User: My starting design is a 67-residue minibinder against the ribosome maturation factor RimM. How does it sit on the target?

Target sequence: MDDSSSINVGRILGPHGLWGALRIEVYTDVPHRFDVGNTLYIGAYPYQVSECSTSNAGHVTLSFHGITTQSQARTLIDQWITVPASEVPELPPGEFYHFQLLDLRVLTEEGEELGTVSDILETGSNDVYVVTGGSGEILIPALADVVKDIDLEKGVMLVSLPDGLR

Starting design: SMSPAGRRLIGWLLFQLPEEHRRRMEELIRRFGNIPWIDIVYTIYKDDLGDPSAIDRFERRLEEAAR

Co-folded model of the target and the binder:
Amino acid sequence: MDDSSSINVGRILGPHGLWGALRIEVYTDVPHRFDVGNTLYIGAYPYQVSECSTSNAGHVTLSFHGITTQSQARTLIDQWITVPASEVPELPPGEFYHFQLLDLRVLTEEGEELGTVSDILETGSNDVYVVTGGSGEILIPALADVVKDIDLEKGVMLVSLPDGLR
Amino acid sequence: SMSPAGRRLIGWLLFQLPEEHRRRMEELIRRFGNIPWIDIVYTIYKDDLGDPSAIDRFERRLEEAAR
């Protein structure tokens, strides 16, 4: 049931300070996702953001109502912060959030599995998809002649990979 | 440092450039080791889109960073 699925928007790295704040690795491009007052999920339980700050390095520090001590924060290390899929705005056809592309299986038009998308590198123009988990690391430029199709329902990125990229 | 996959991508993208531009980019890459590969890719993309000053600006940025 795709409508009931959850989308990872952050990962809890550890406590920040003594009062329950959490240092977060960000996994979303959606603006205002972590604004004060928003409801986010950790495990099965909803929490409301009480404070949010962002560093120049792109790390986010969050506090939630009800998580007020370092001991509580330590219990949450390595957990995912999620939202229901229904709360993510749709993008125009052919455009994708980075979180939608992570972990896609990358196949050639001939059916060879190259690996999965493990990272996306922004270049200021076309992105570069980092594909790992196959016979070696491959960097795939997000060009129309190279990336032929993205099927989120099947979890597949179909590529026509030039010989020089493998 | 640049991974084998990164070298392959850069080489493939450079091959898409006119020969003069490819040679110039290759010279800059040799001359200024430790260039972040993303900056190389960005410059190649801008040059391919017809920005005639992209490589000149890249060279100036590299020279400034090396001081």
């Amino acid at each position: 049931m795709d409508d009931s699925s959850s989308i990872n928007v952050g990962r809890i790295l550890g406590p920040h300070g003594l009062w329950g704040a959490l240092r977060i690795e960000v996994y979303t491009d959606v603006p205002h996702r972590f604004d004060v007052g928003n409801t986010l999920y950790i495990g099965a339980y909803p929490y409301q953001v009480s404070e949010c700050s962002t560093s120049n390095a792109g790390h986010v520090t969050l506090s939630f109502h009800g998580i007020t001590t370092q001991s509580q924060a330590r219990t949450l290390i390595d957990q995912w912060i999620t939202v229901p899929a229904s709360e993510v705005p749709e993008l125009p056809p052919g455009e994708f959030y980075h979180f939608q592309l992570l972990d896609l299986r990358v196949l050639t038009e001939e059916g060879e599995e190259l690996g999965t998308v493990s990272d996306i590198l922004e270049t200021g123009s076309n992105d570069v998809y980092v594909v790992t988990g196959g016979s070696g690391e491959i960097l795939i430029p997000a060009l129309a002649d190279v990336v032929k199709d993205i099927d989120l329902e099947k979890g597949v990125m179909l590529v026509s990979l030039p010989d020089g990229l493998r | 440092s640049m991974s084998p996959a990164g070298r392959r991508l850069i080489g493939w993208l450079l091959f898409q450039l006119p020969e003069e531009h490819r040679r110039r980019m290759e010279e800059l890459i040799r001359r200024f080791g430790n260039i972040p590969w993303i900056d190389i890719v960005y410059t190649i993309y801008k040059d391919d889109l017809g920005d005639p000053s992209a490589i000149d600006r890249f060279e100036r940025r590299l020279e400034e960073a090396a001081r």

Advisor: It uses helices 1 and 3. On helix 1, the binder's A5 lies against the target's E137 and L139, while R8 hydrogen-bonds to the E137 backbone and rests on L165 and R166. The binder's L9 and W12 cover a hydrophobic patch around target P141 and L165. On helix 3, W37 meets target L121 and L139, and I38, V41, Y42 and Y45 line the target loop from T123 to N126. All structures and binding effects here are computed, and would need confirming by experiment.

User: What does W12K do to this parent?

Advisor: It is predicted to be strongly deleterious. The tryptophan covers target P141, L143, P162 and L165, whereas the lysine candidate has no reliable pose. A charged, flexible chain is probably a poor substitute for a broad ring on this nonpolar surface.

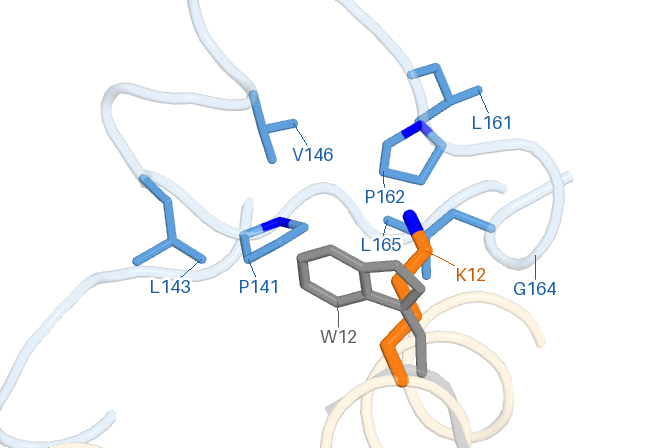
W12K overlaid on the parent's pose near target P141, L143, P162 and L165, with the old side chain gray, the new one orange and target residues blue. Only one of the repeated predictions is pictured each time, with dashes for its possible hydrogen bonds; the discussion ignores those that don't recur across predictions.

User: How about R8H?

Advisor: This replacement is expected to reduce affinity sharply. Arginine reaches the target's E137 backbone while lying along L165 and R166. With histidine, the binder cannot be placed with confidence, perhaps because the shorter, mostly uncharged side chain cannot do both jobs.

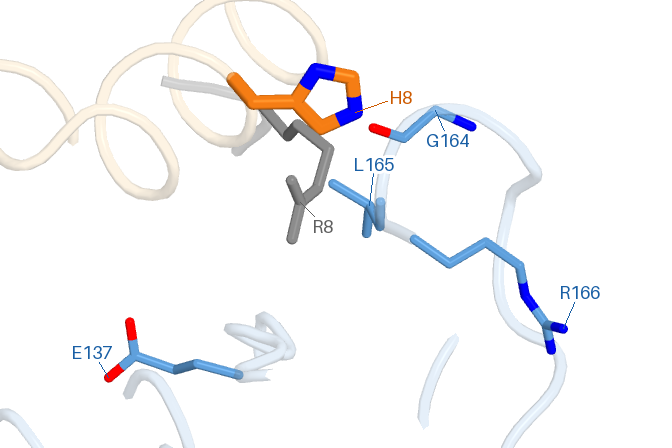
R8H overlaid on the parent's pose, with target E137, L165 and R166.

User: And L9M?

Advisor: The candidate ranks far lower. Leucine nestles among target V128, L139, P141 and L165, and no dependable pose emerges for methionine. Both are hydrophobic, so the site appears to select for shape as well.

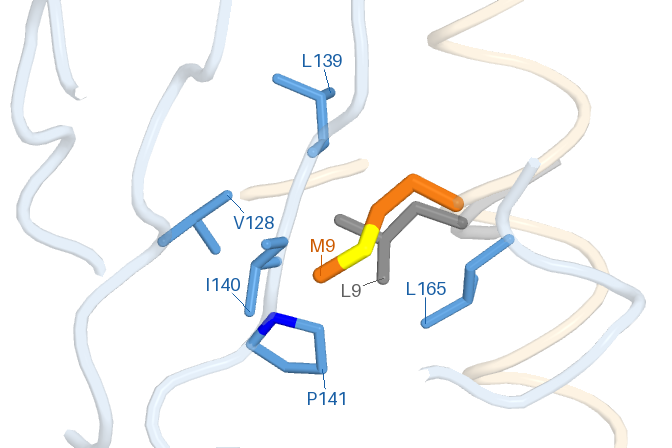
L9M laid onto the parent's pose among target V128, L139, P141 and L165.

User: What about L9V at the same position?

Advisor: It is predicted to diminish binding, though less severely than methionine. Its placement is also uncertain. Valine is shorter and branches closer to the backbone, so it may fall short of the target patch that leucine fills.

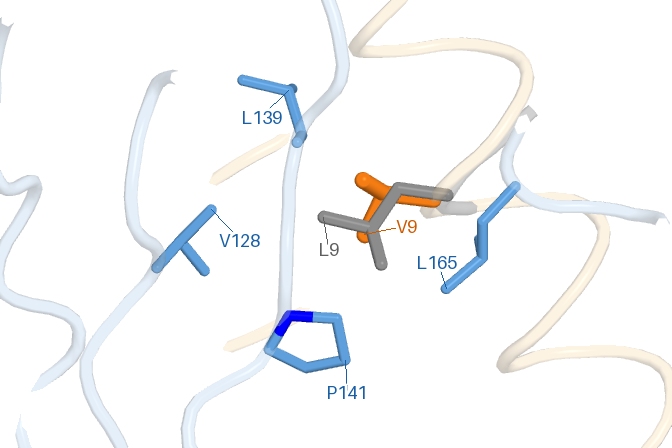
L9V laid onto the parent's pose beside target V128, L139, P141 and L165.

User: How does R8P fare?

Advisor: It is expected to be a much weaker binder, and has no trustworthy pose. Proline cannot supply arginine's hydrogen bond to target E137 and may also distort helix 1. As with histidine, the loss of a long hydrogen-bond donor is a plausible cause.

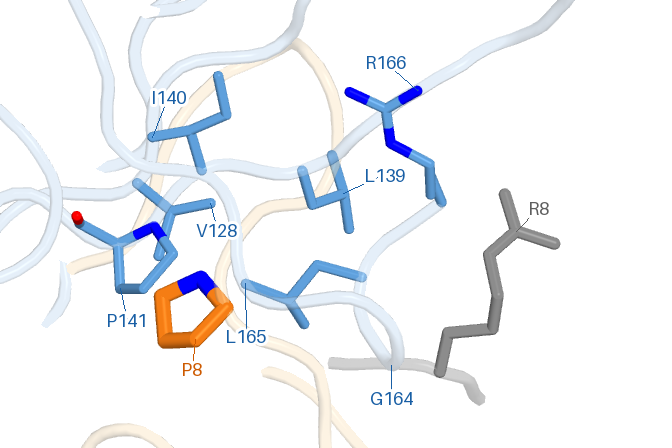
R8P superimposed on the parent's pose, with target L139, P141, L165 and R166.

User: What happens with A5G?

Advisor: It ranks far below the parent. The methyl group that touches target E137 and L139 is gone, and the binding mode becomes unclear. Glycine probably costs both local packing and helix stability.

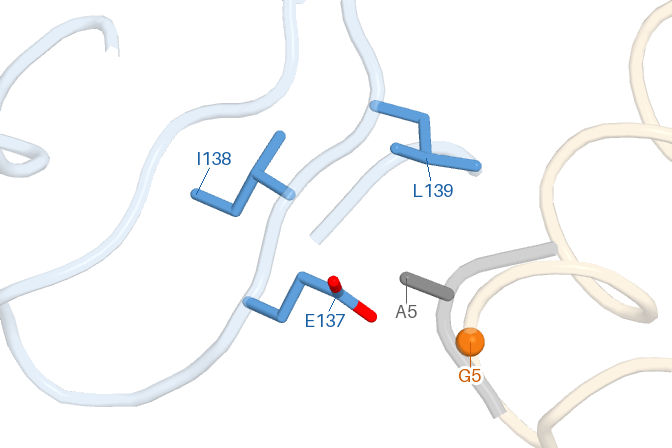
A5G superimposed on the parent's pose near target E137, I138 and L139.

User: What does Y45L do on helix 3?

Advisor: It is predicted to be beneficial, and this candidate becomes the parent. Tyrosine lies against target T123, S125 and N126; leucine keeps T123 and N126 but trades S125 for P141. A compact aliphatic group may suit this edge of the hydrophobic patch better. Elsewhere, binder R8 gains a hydrogen bond to the target's R166 backbone, while W37 leaves target L121.

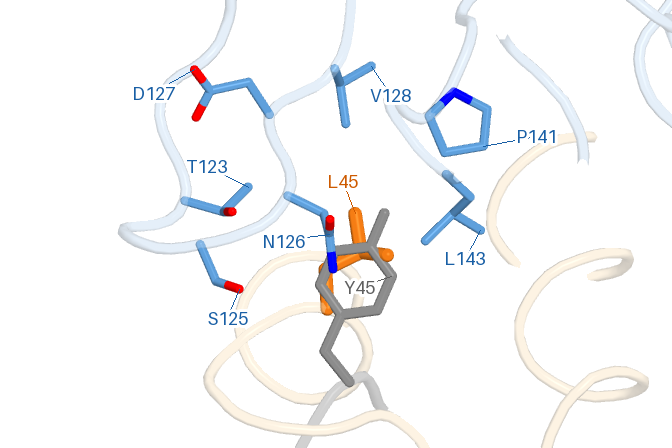
Y45L with target T123, S125, N126 and P141.

User: And adding Y42G?

Advisor: That is expected to enhance affinity greatly, so Y42G+Y45L is the new parent. The tyrosine rests on target T123, whereas glycine only grazes T123 and S125. Removing the ring may let helix 3 settle more comfortably against the loop. Binder S3 gains a hydrogen bond to target E137, and W37 and I38 pick up target L121. In exchange, R8 stops packing against target G164 and L165, and W12 loses target P141.

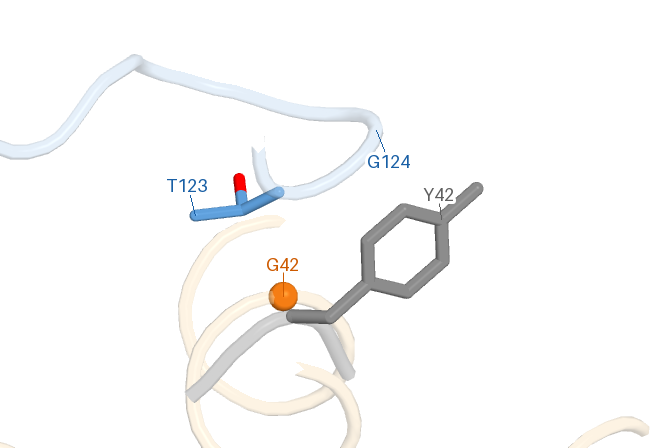
Y42G beside target T123 and G124.

User: How does W12V compare with this parent?

Advisor: It ranks lower. Tryptophan spans target L143, P162 and L165, while valine reaches only G164 and L165. Binder R8 shifts a hydrogen bond from the target's R166 backbone to that of L165, and S3 loses its bond to target E137. Valine is nonpolar but seems too small to cover the patch.

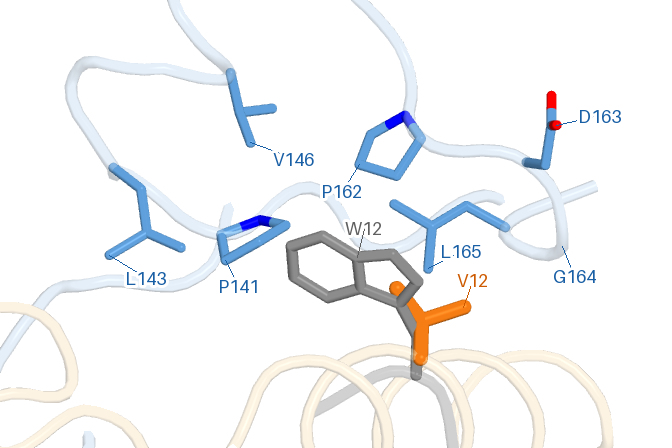
W12V with target L143, P162, G164 and L165.

User: What is the effect of G6M?

Advisor: It is predicted to be neutral, so the parent stays. Methionine leans on target L139, which glycine hardly reaches, and the binder's G42 backbone gains a hydrogen bond to target S125. Losses may offset this: binder S3, W37 and I38 let go of target E137, L139 and L121, respectively.

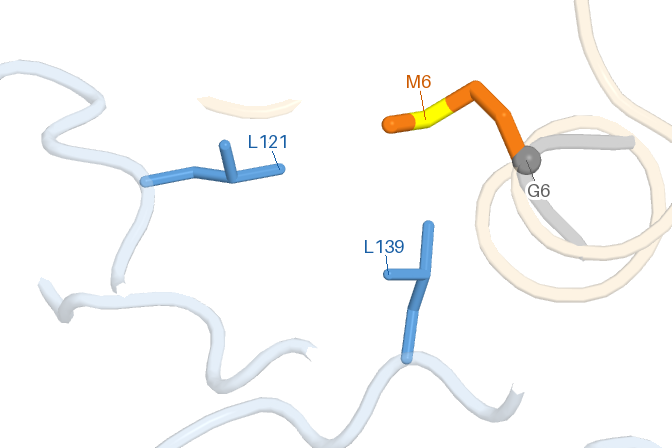
G6M near target L121 and L139.

User: And L49G?

Advisor: This one is expected to reduce affinity. Leucine only brushes target S125 and N126, and glycine makes no lasting contact. Such light contact hardly explains the result; glycine may instead loosen helix 3.

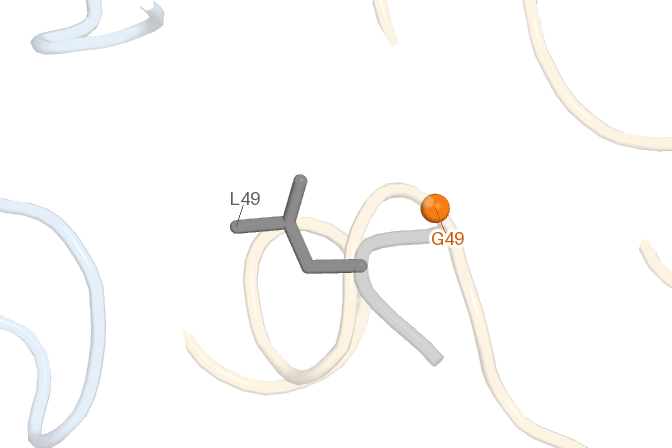
L49G, with the parent laid onto the candidate's pose and no target residue close enough to draw.

User: What about W12H?

Advisor: Histidine is predicted to be deleterious. It retains target P162 and L165 but misses L143, which tryptophan reaches. Together with lysine and valine, this smaller, more polar ring suggests that the site favors a large hydrophobic face.

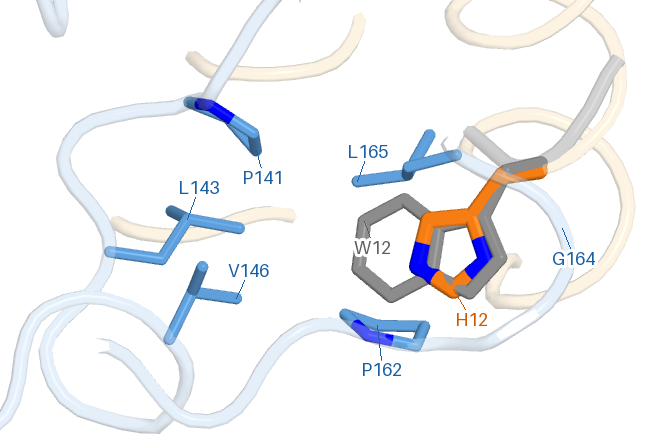
W12H with target L143, P162 and L165.

User: How does G6Y rank?

Advisor: About level with the parent, and it is not carried forward. Tyrosine turns a glancing touch on target L139 into packing against L121 and L139, but binder W37 loses L139. As with methionine, a larger residue here seems to take over surface the binder already covers.

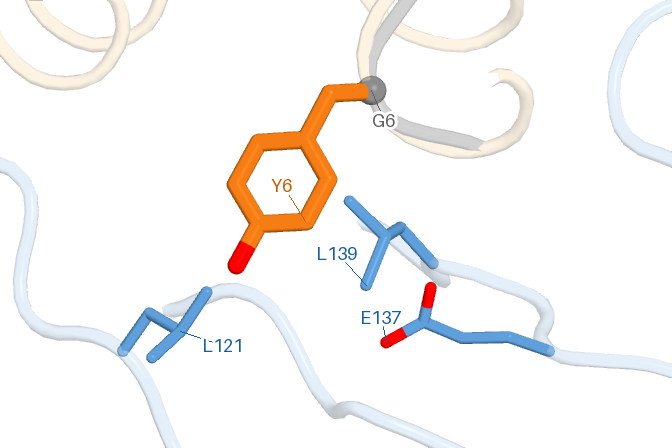
G6Y beside target L121, E137 and L139.

User: What does W37A do?

Advisor: It is expected to leave affinity about unchanged, and the parent stands. Alanine gives up tryptophan's contacts with target L121 and L139, and binder S3 loses its bond to target E137. Meanwhile, binder I38 gains target E122 and K46 gains target G124, which may compensate. A bulky interface residue can thus be dispensable.

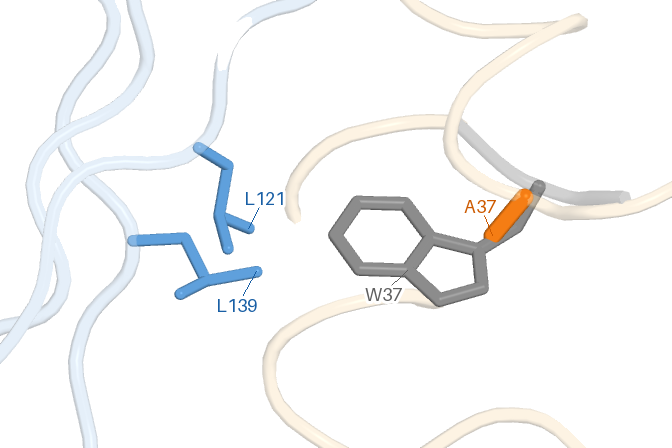
W37A with target L121 and L139.

User: And I38M?

Advisor: The replacement is predicted to be neutral, so isoleucine is kept. Both side chains lie against target L121 and T123, suggesting that this spot accepts either hydrophobic shape.

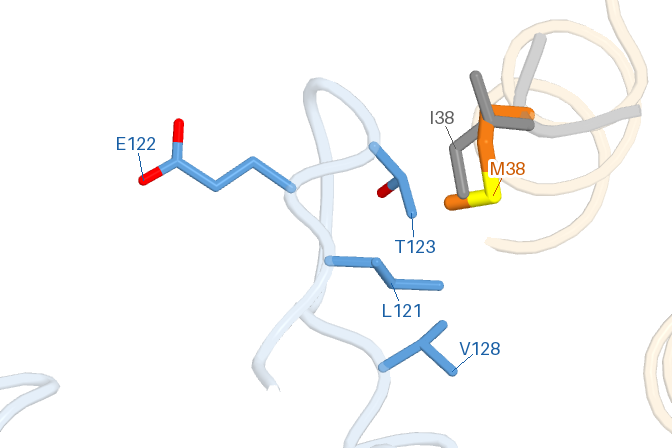
I38M near target L121, E122 and T123.

User: What happens with A5V?

Advisor: It is predicted to diminish binding. Valine touches target E137 and L139 just as alanine does, but binder S3 and R8 lose their hydrogen bonds to E137, and L9 loses target L165. New R8 packing on target G164 and L165, and a G42 backbone bond to target S125, apparently do not make up for this. The extra bulk may nudge helix 1 out of position.

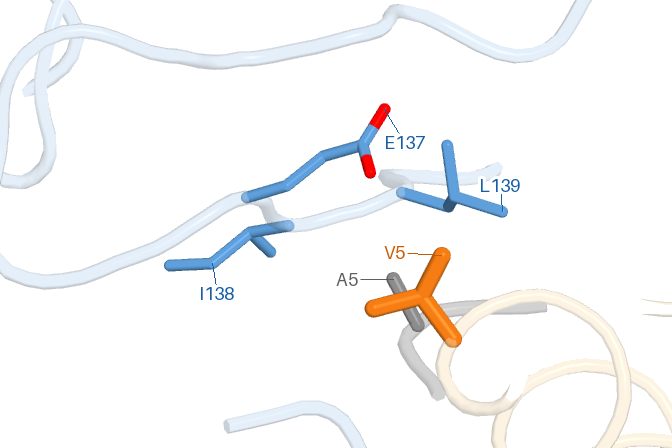
A5V against target E137, I138 and L139.

User: How about A5Y?

Advisor: This candidate is expected to be a far weaker binder. Tyrosine also keeps target E137 and L139, with the same gains and losses elsewhere as valine, so the contacts alone do not explain the larger penalty. Taken with glycine, the pattern suggests a tight spot that suits a methyl group and little more.

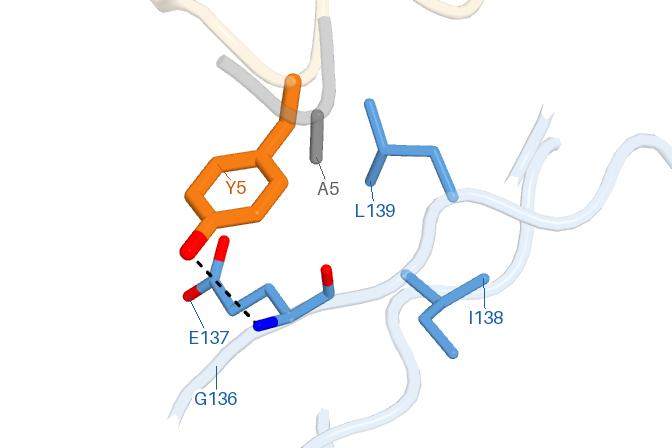
A5Y with target G136, E137, I138 and L139.

User: What is the effect of D48I?

Advisor: It is predicted to boost binding, making Y42G+Y45L+D48I the parent. Aspartate has no persistent target contact, and isoleucine just skims target L143. Binder W12 gains target V146, while L49 takes over target N126 from L45. Removing a charge beside the hydrophobic patch may help, though the direct contact is too light to settle the cause.

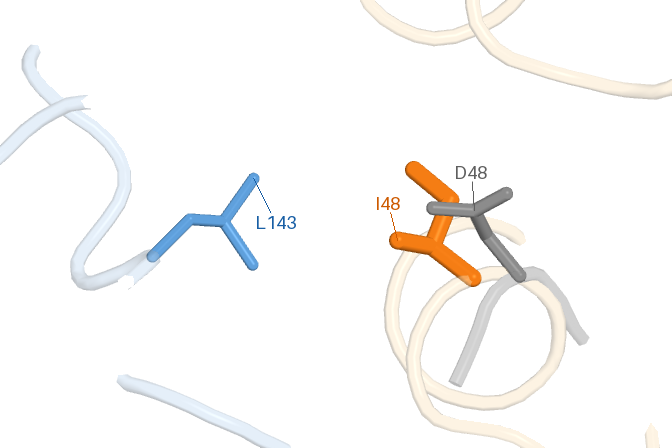
D48I beside target L143.

User: And F15S?

Advisor: It ranks about the same, and the parent is retained. Neither phenylalanine nor serine keeps steady contact with the target, so this helix 1 position probably contributes little to the interface.

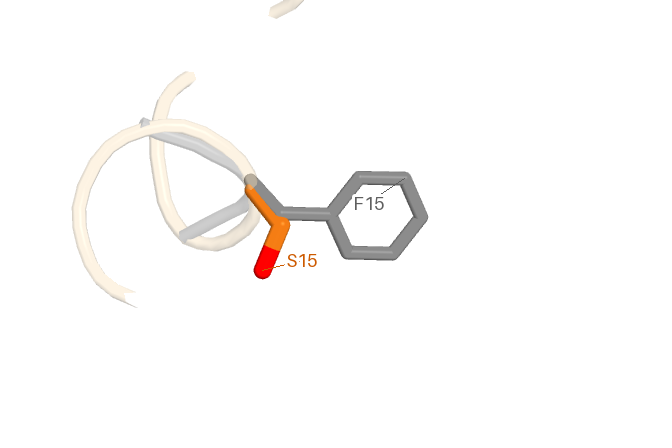
F15S, with no target residue near enough to draw.

User: Which design is best overall?

Advisor: Y42G+Y45L+D48I, which is expected to be a much stronger binder than the start and has a confidently predicted interface.

Final design: SMSPAGRRLIGWLLFQLPEEHRRRMEELIRRFGNIPWIDIVGTILKDILGDPSAIDRFERRLEEAAR

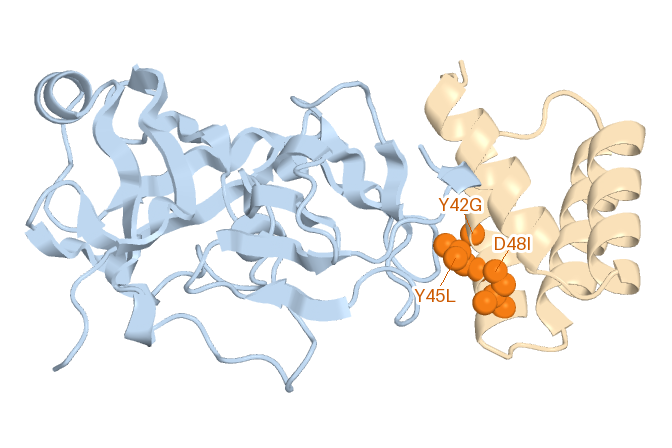
The whole final complex, with the target pale blue, the binder pale orange, and Y42G+Y45L+D48I marked by orange spheres.

User: What does this target want from a binder?

Advisor: The predictions favor a closely fitted helix 1. That means alanine at binder position 5 against target E137 and L139, arginine at 8 bonding to the target's E137 and R166 backbones, leucine at 9 among target V128, L139, P141 and L165, and tryptophan at 12 across target L143, V146, P162 and L165. Every replacement tried at these positions ranks lower, even conservative ones.

On helix 3, they favor glycine over tyrosine at 42 beside the target's T123 loop, with aliphatic residues toward target L143: leucine at 45 and 49, and isoleucine at 48. Binder positions 6, 15, 37 and 38 tolerate the replacements tried without a predicted gain. The predictions argue against resizing position 5, shortening 8, reshaping 9, putting a smaller or charged residue at 12, or placing glycine at 49, and against keeping tyrosine at 42 and 45 or aspartate at 48.